# Substitutions in a minibinder against a Clostridium SpaA-like prealbumin fold domain-containing protein

Target sequence: MNDTFSEVDSQSTDNANGEIIVTSVLGSGENELLQGVKINLYKINGLSPVLIESKITDEEGKVIFGGIENGCYRIIEIIDKRYFEKPKYTKWNEITIDDANKKQNLVVINKIKKLAAQNEHRI

Starting binder sequence: MSERKKIALKYLKPALAMNAEGGSFTLKEFRKKVEGEEDAEEIISSPESAEDLMEYLLKIILEDEQ

The two are predicted to dock like this:
């Protein structure tokens, strides 16, 4: 007969139930969903952000970070600077997860550099 | 939107994904990834490297926007 039923909760049930969804799009007039872009999630601790997870956008241009603890986070998109302008984050790229804000969404807009696509100034 | 732009956008996605996964990719790897797609031949027959492929795709996309 098992004696336990344990419920030893060394951490409360508020752990790890946040969710951050990032959608990356190409801002070229069609707002095409952009697969293949790396998204890094950092937790902000005041001095040195800590990388929590790195994922690549899927066929719907999305990355989903699940199981996120309460805290303050920063999203950084990594895209090849030879071909794309610096990413533009709608509103902000810093996100708070707390009991009132467990699910957060962010859209990142990418624009192609004119010089990279024409390439004629280098030849 | 032109047909060339639609095709270029279609193949930009796997090119970006392969670049993100490995930091780089070869044209041979790309061809294997898109094997079986009939409209890929127009895109992959001319470039001589992954970098040429990227520049070619982006050129098509930007030309059609203008």
């Amino acid at each position: 007969m098992n004696d336990t039923f344990s419920e030893v909760d060394s951490q409360s049930t508020d752990n790890a139930n946040g969710e951050i969804i990032v959608t990356s799009v190409l801002g070229s007039g069609e707002n095409e969903l952009l697969q293949g872009v790396k998204i890094n999630l950092y937790k902000i601790n005041g001095l040195s952000p800590v990388l929590i997870e790195s994922k690549i956008t899927d066929e719907e241009g999305k990355v989903i970070f699940g199981g996120i603890e309460n805290g303050c986070y920063r999203i950084i998109e990594i895209i090849d600077k030879r071909y794309f302008e610096k990413p533009k984050y709608t509103k902000w790229n810093e996100i708070t997860i707390d009991d009132a804000n467990k699910k957060q969404n962010l859209v990142v807009i990418n624009k192609i550099k004119k010089l990279a696509a024409q390439n004629e100034h280098r030849i | 939107m032109s047909e060339r732009k639609k095709i270029a956008l279609k193949y930009l996605k796997p090119a970006l994904a392969m670049n993100a996964e490995g930091g780089s990719f070869t044209l041979k790897e790309f061809r294997k990834k898109v094997e079986g797609e009939e409209d890929a031949e127009e895109i992959i027959s001319s470039p001589e490297s992954a970098e040429d492929l990227m520049e070619y795709l982006l050129k098509i996309i930007l030309e059609d926007e203008q």

All structures and outcomes described here came from computation, and no affinity was measured.

## 1. L58A

L58A was predicted to destabilize the complex. Leu58, on binder helix 4, had rested against target Tyr83 and Ile112, whereas the mutant could not be placed reliably. A methyl group was probably too short to cover these hydrophobic side chains.

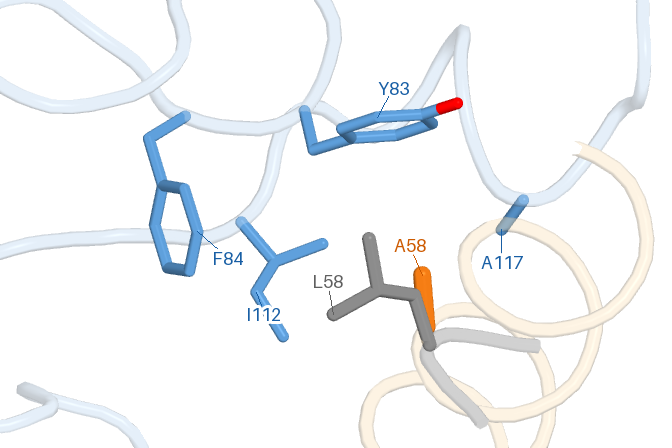
L58A near target Tyr83 and Ile112, with the old side chain gray, the new one orange and target residues blue. Throughout, dashed lines are the polar contacts of just the one model drawn; the text counts only contacts that most of the models share.

## 2. E65Y+Q66R

Predicted binding was essentially unchanged by E65Y+Q66R. Binder Tyr65 kept the glutamate's contact with target Ser28 and also reached Gly29, while Arg66 lost the glutamine's faint contact with target Lys114. The starting design remained the incumbent.

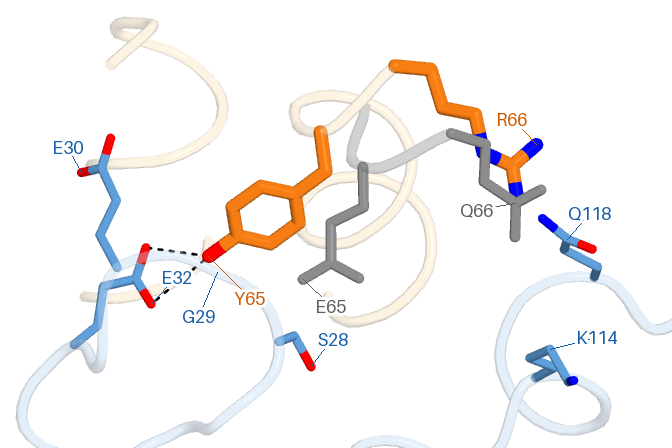
E65Y+Q66R beside target Ser28, Gly29 and Lys114.

## 3. E29G+L62I

E29G+L62I made no appreciable difference to predicted binding and was not retained. Binder position 29, on helix 2, had no persistent target contact in either form. Ile62 preserved the leucine's hydrophobic contact with target Ile112 and exchanged Ala117 for Lys114, while binder Glu55 settled against target Tyr83.

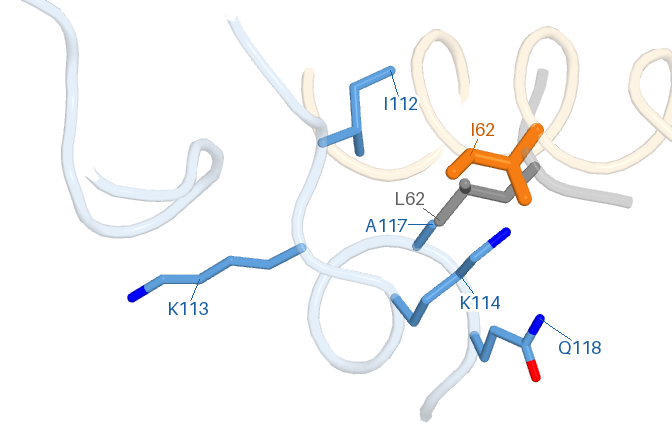
L62I among target Ile112, Lys114 and Ala117.

## 4. K5F+L62I+E63I

The calculation disfavored K5F+L62I+E63I, and the binding arrangement became uncertain. Binder Lys5 had only grazed target Ser28, and Glu63 had no regular partner on the target. Since L62I had appeared in a neutral mutant, the other substitutions were likelier causes, although their contacts offered no explanation.

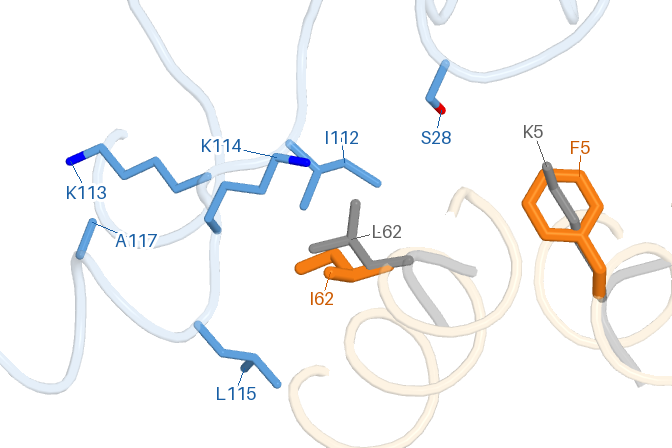
L62I and K5F with target Ser28, Ile112 and Ala117.

## 5. K5F+N19W+L62I

K5F+N19W+L62I was predicted to stabilize the complex and became the incumbent. On binder helix 1, Asn19 had scarcely reached target Asp80, but Trp19 lay across Ile78, Ile79 and Asp80 and hydrogen-bonded to Asp80. Binder Phe5 met target Glu32, and Ile62 stayed against target Ile112.

An indole combines a broad nonpolar face with a hydrogen-bond donor, which plausibly suited this mixed surface. However, this mutant differed from the previous one at both positions 19 and 63, so the tryptophan's contribution was not isolated.

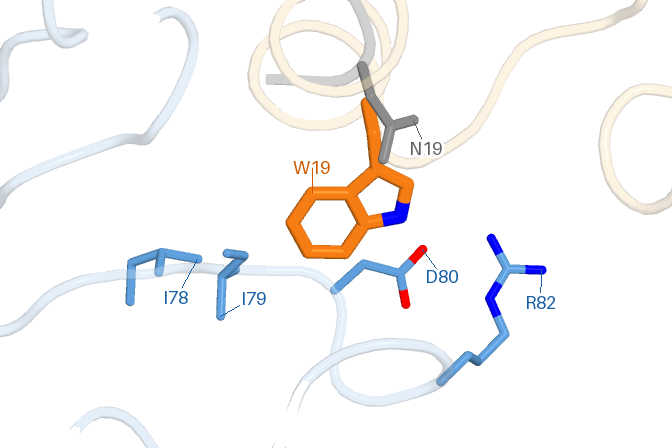
N19W beside target Ile78, Ile79 and Asp80.

## 6. E51Q

E51Q was a much poorer predicted binder. Glu51, on binder helix 4, had formed a salt bridge with target Arg82, whereas Gln51 merely brushed Arg82 and Tyr83. Because glutamine is similar in size but neutral, the result pointed to the importance of the negative charge.

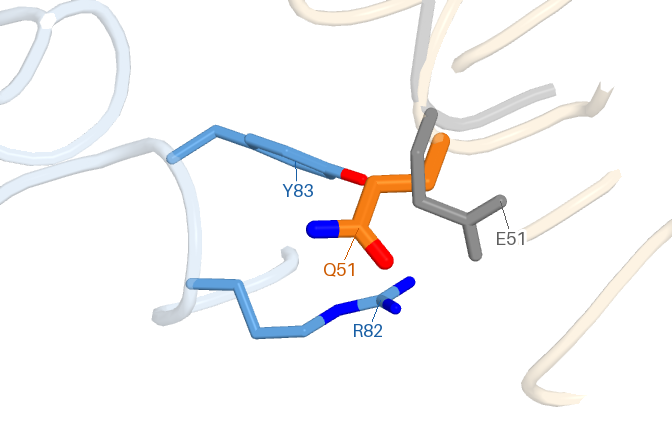
E51Q near target Arg82 and Tyr83.

## 7. L16F+E55R

L16F+E55R greatly reduced predicted binding, leaving no dependable model of the complex. Binder Leu16 had nestled among target Leu34, Gly36 and Phe84, while Glu55 made only marginal contact with target Ala117 and Asn119. A rigid ring may have crowded the leucine's site, though the charge reversal could also have contributed.

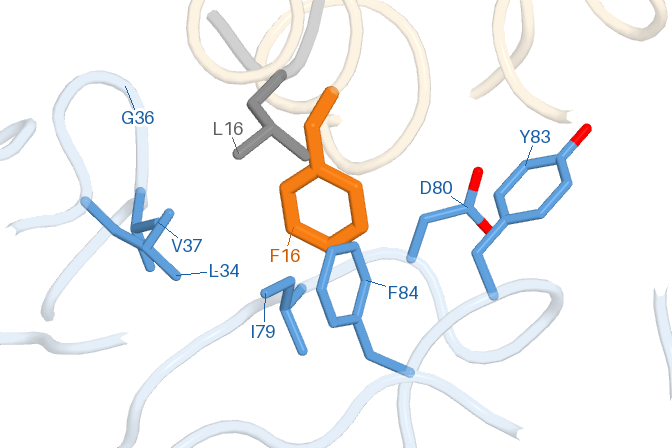
L16F, overlaid on the earlier design's pose, near target Leu34, Gly36 and Phe84.

## 8. L12V+K13M+K59E

The calculation strongly disfavored L12V+K13M+K59E and found no convincing placement for it. Binder Lys13 had leaned on target Gln35, while Leu12 and Lys59 only skimmed target Leu34 and Gln118, respectively. Valine's low helix propensity or the shift toward negative charge might have mattered, but the contacts did not identify a cause.

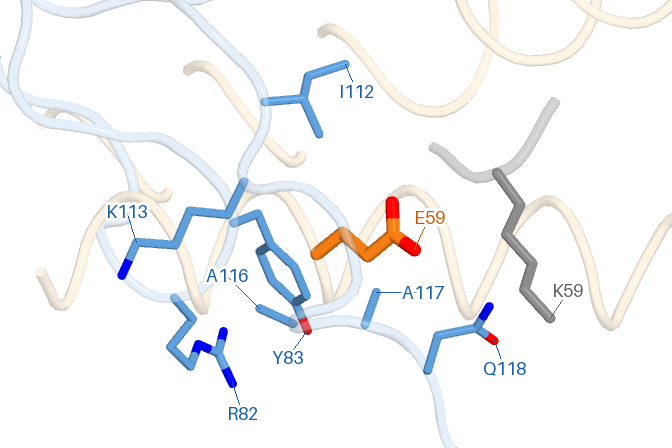
K59E, overlaid on the earlier design's pose, with target Ala117 and Gln118.

## 9. L9F+A20Q

L9F+A20Q was predicted to impair binding severely, and its orientation was unresolved. Binder Leu9 had contacted target Glu32. Binder Ala20 had fitted against target Lys38 and Ile56, its backbone hydrogen-bonded to Lys38. So close an approach may have left little room for glutamine, although the phenylalanine could equally have interfered.

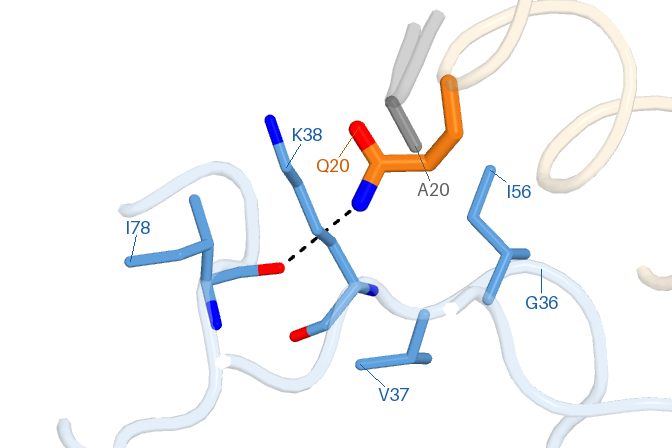
A20Q near target Gly36, Lys38 and Ile56.

## 10. A20M+E21D+K59R

Predicted binding fell sharply with A20M+E21D+K59R, and no trustworthy arrangement emerged. A long side chain again replaced binder Ala20, consistent with crowding near target Lys38. Yet aspartate also shortened binder residue 21, which had contacted target Ile56, so the cause remained ambiguous. K59R conserved the charge at a peripheral position.

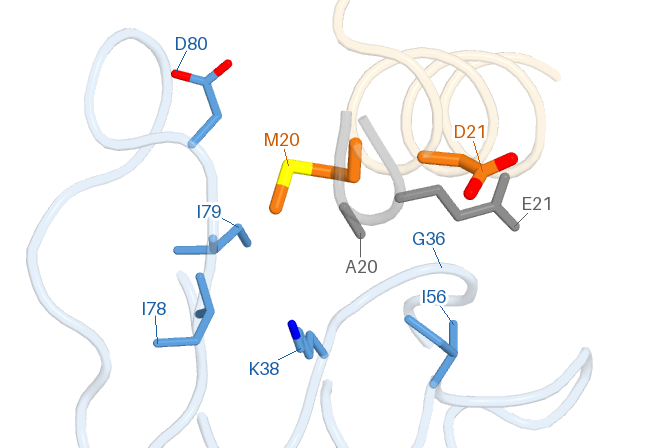
A20M+E21D beside target Lys38 and Ile56.

## 11. L9F+L12A

L9F+L12A was predicted to destabilize the complex markedly and could not be positioned with confidence. The two binder leucines had lain by target Glu32 and, more loosely, Leu34. Both mutants containing Phe9 fared badly, casting suspicion on that ring, but truncating Leu12 might also have disturbed the binder's own packing.

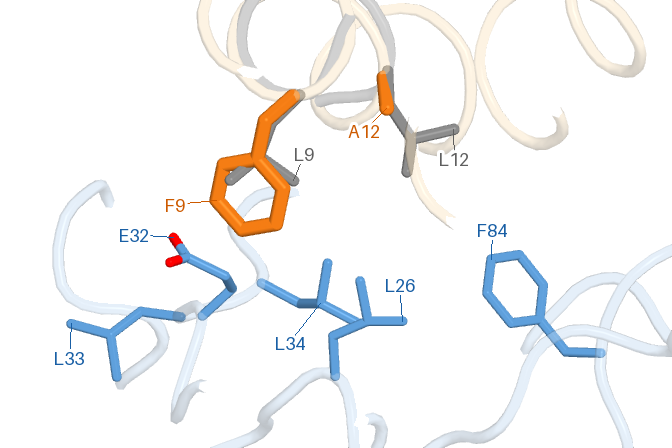
L9F+L12A, overlaid on the earlier design's pose, near target Glu32 and Leu34.

## 12. M1N+W19H+L58V

M1N+W19H+L58V was a far poorer predicted binder, with no well-defined docking. Binder Met1 had touched target Glu32, Trp19 had covered target residues 78 to 80, and Leu58 had adjoined target Tyr83 and Ile112. Every replacement was smaller, suggesting a loss of nonpolar contact like that inferred for L58A.

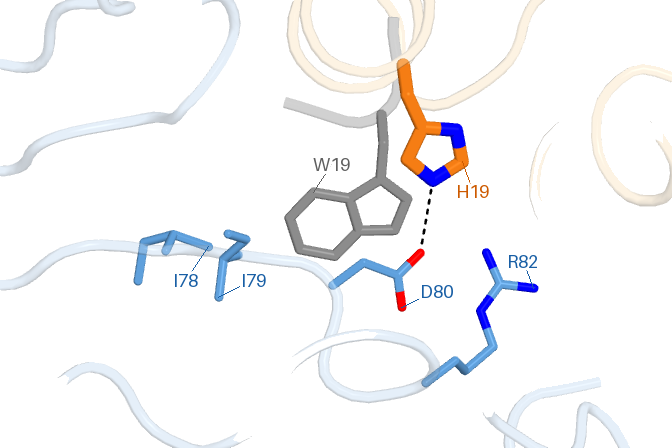
W19H beside target Ile78, Ile79 and Asp80.

## 13. M1R+F5Y

M1R+F5Y improved predicted binding and was carried forward as the incumbent. Where binder Met1 had contacted target Glu32, Arg1 lay along Glu30 and formed a salt bridge with it. Binder Tyr5 kept the phenylalanine's contact with Glu32. Charge complementarity with this acidic loop was a plausible explanation, although the substitutions were not tested separately.

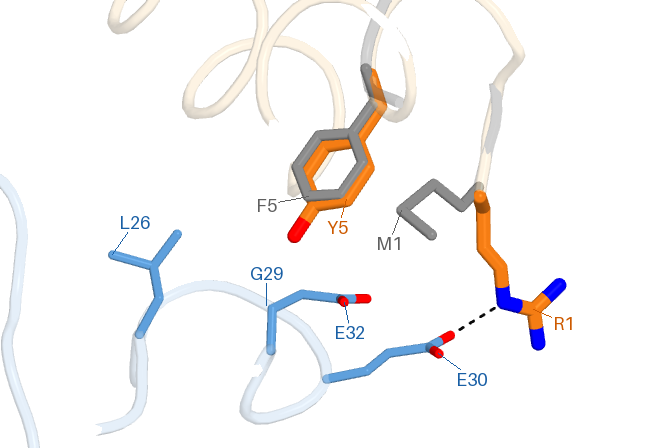
M1R+F5Y near target Glu30 and Glu32.

## 14. A20S

The calculation favored A20S, which became the incumbent. Binder Ser20 retained the alanine's backbone hydrogen bond to target Lys38 and its contact with Ile56, and added a hydrogen bond to the backbone of target Gly36. Binder Ala17 also gained a backbone-to-backbone hydrogen bond with Gly36. Serine was apparently small enough to fit while offering a hydroxyl to the target strand.

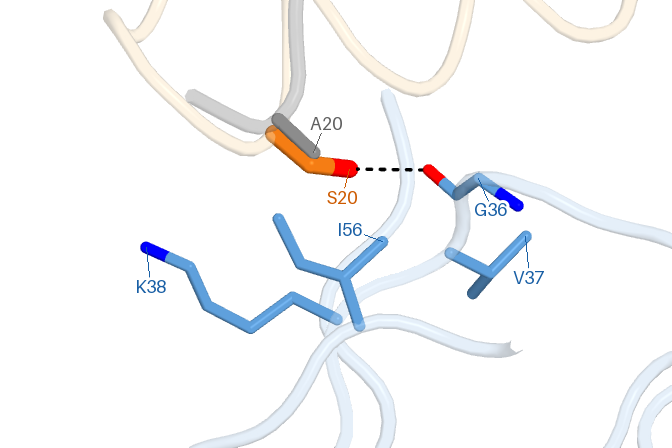
A20S among target Gly36, Lys38 and Ile56.

## 15. L16N+A17S+E21M

L16N+A17S+E21M reduced predicted binding substantially. Binder Asn16 still met target Gly36 but lost the leucine's contacts with Leu34 and Phe84. Binder Ser17 lacked the backbone hydrogen bond to Gly36, Met21 hardly reached target Ile56, and Glu65 left target Ser28. A polar amide probably suited the hydrophobic site poorly, though all three substitutions may have contributed.

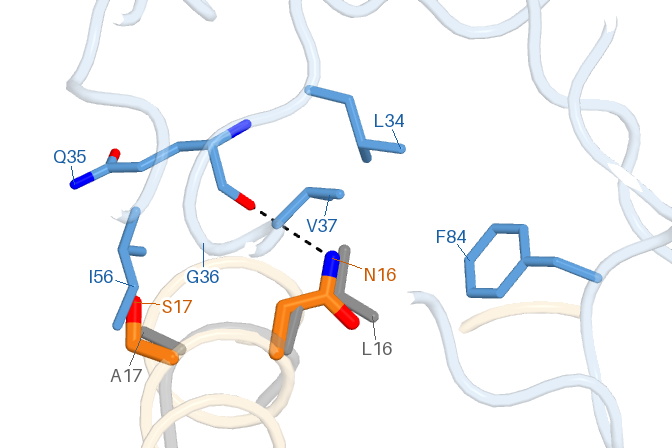
L16N and A17S with target Leu34, Gly36 and Phe84.

## 16. Y5R+K13E+E65N

Y5R+K13E+E65N was predicted to impair binding. Binder Tyr5 had only light target contacts in the incumbent, and Arg5 gained a salt bridge with target Glu32, but binder Arg1 lost its bridge to Glu30. Binder Asn65 contacted target Gly29, giving up the glutamate's hydrogen bond to Ser28, while Glu13 stayed against target Gln35. The new ion pair apparently did not offset the other changes.

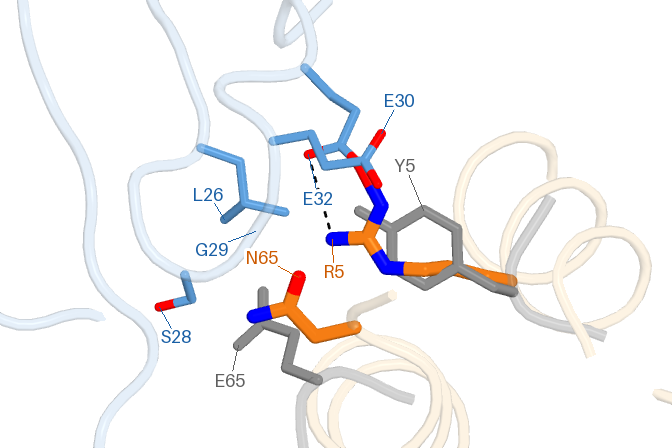
Y5R and E65N near target Ser28, Gly29, Glu30 and Glu32.

## 17. L16S

L16S alone was predicted to destabilize the complex greatly, and its binding mode became uncertain. Small, polar serine presumably could not fill the space that binder Leu16 had occupied among target Leu34, Gly36 and Phe84. Together with the phenylalanine and asparagine mutants, this suggested a need for both hydrophobicity and a leucine-like shape.

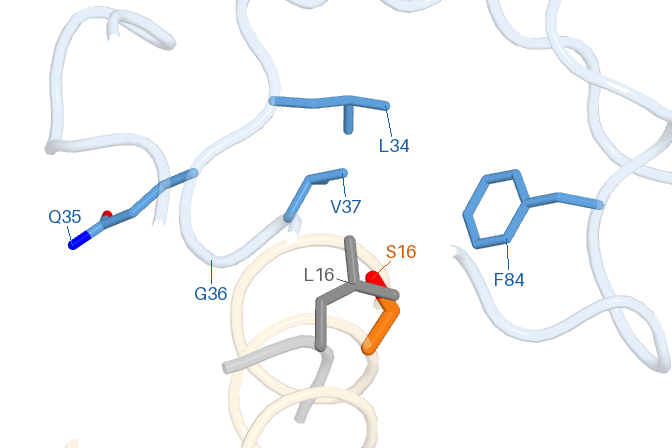
L16S beside target Leu34, Gly36 and Phe84.

## 18. W19K+E51W

W19K+E51W was strongly disfavored by the calculation. Binder Lys19 formed a salt bridge with target Asp80 but lost the tryptophan's contacts with Ile78 and Ile79. Binder Trp51 found no lasting partner in place of the salt bridge to target Arg82, and the backbone hydrogen bonds of binder Ala17 and Ser20 disappeared. Given the E51Q result, losing Glu51 could have explained much of the decline.

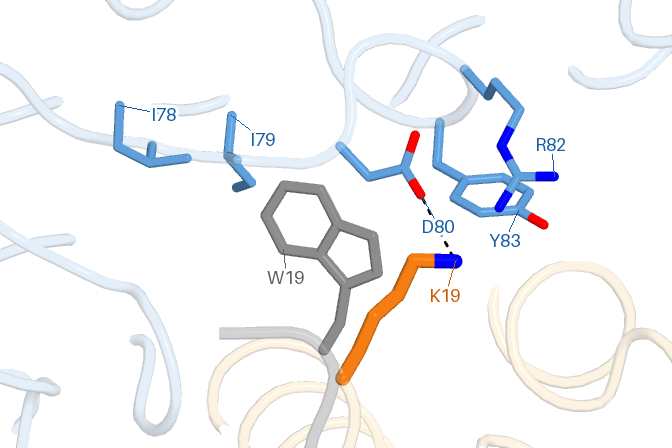
W19K near target Ile78, Ile79 and Asp80.

## The final design and the target's preferences

Mutant 14 was the best design overall, carrying M1R, K5Y, N19W, A20S and L62I. It was a far better predicted binder than the starting design, and its interface was modelled with confidence.

Final binder sequence: RSERYKIALKYLKPALAMWSEGGSFTLKEFRKKVEGEEDAEEIISSPESAEDLMEYLLKIIIEDEQ

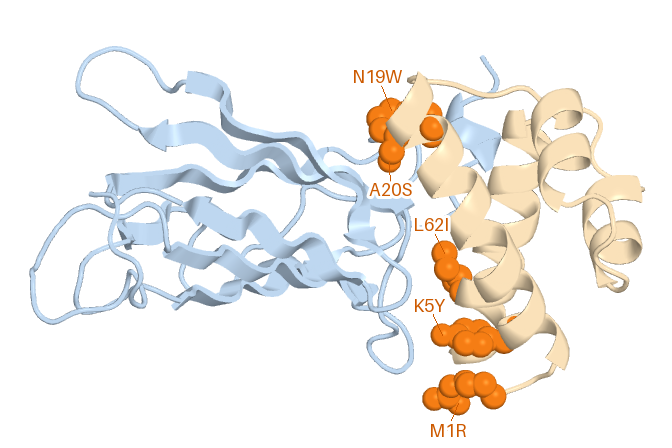
The final complex, with the target pale blue, the binder pale orange and side chains that differ from the start as orange spheres.

The predictions favored an interface carried by binder helices 1 and 4. Single substitutions gave the clearest evidence: leucine at 16 against target Leu34 and Phe84, leucine at 58 against Tyr83 and Ile112, a negative charge at 51 opposite Arg82, and a small hydrogen-bonding serine at 20 beside Gly36.

Combined substitutions gave more tentative support to tryptophan at binder position 19 over target Ile78, Ile79 and Asp80, arginine at 1 opposite Glu30, and an aromatic residue at 5 near Glu32. Binder Met54, Ile61 and Ile62 completed the hydrophobic cover of target Tyr83 and Ile112, with leucine also tolerated at 62.

The predictions argued against shrinking Leu16 or Leu58 and against neutralizing Glu51. Less conclusively, they disfavored phenylalanine at 9 or 16, long side chains at 20, and new salt bridges gained at the expense of established contacts.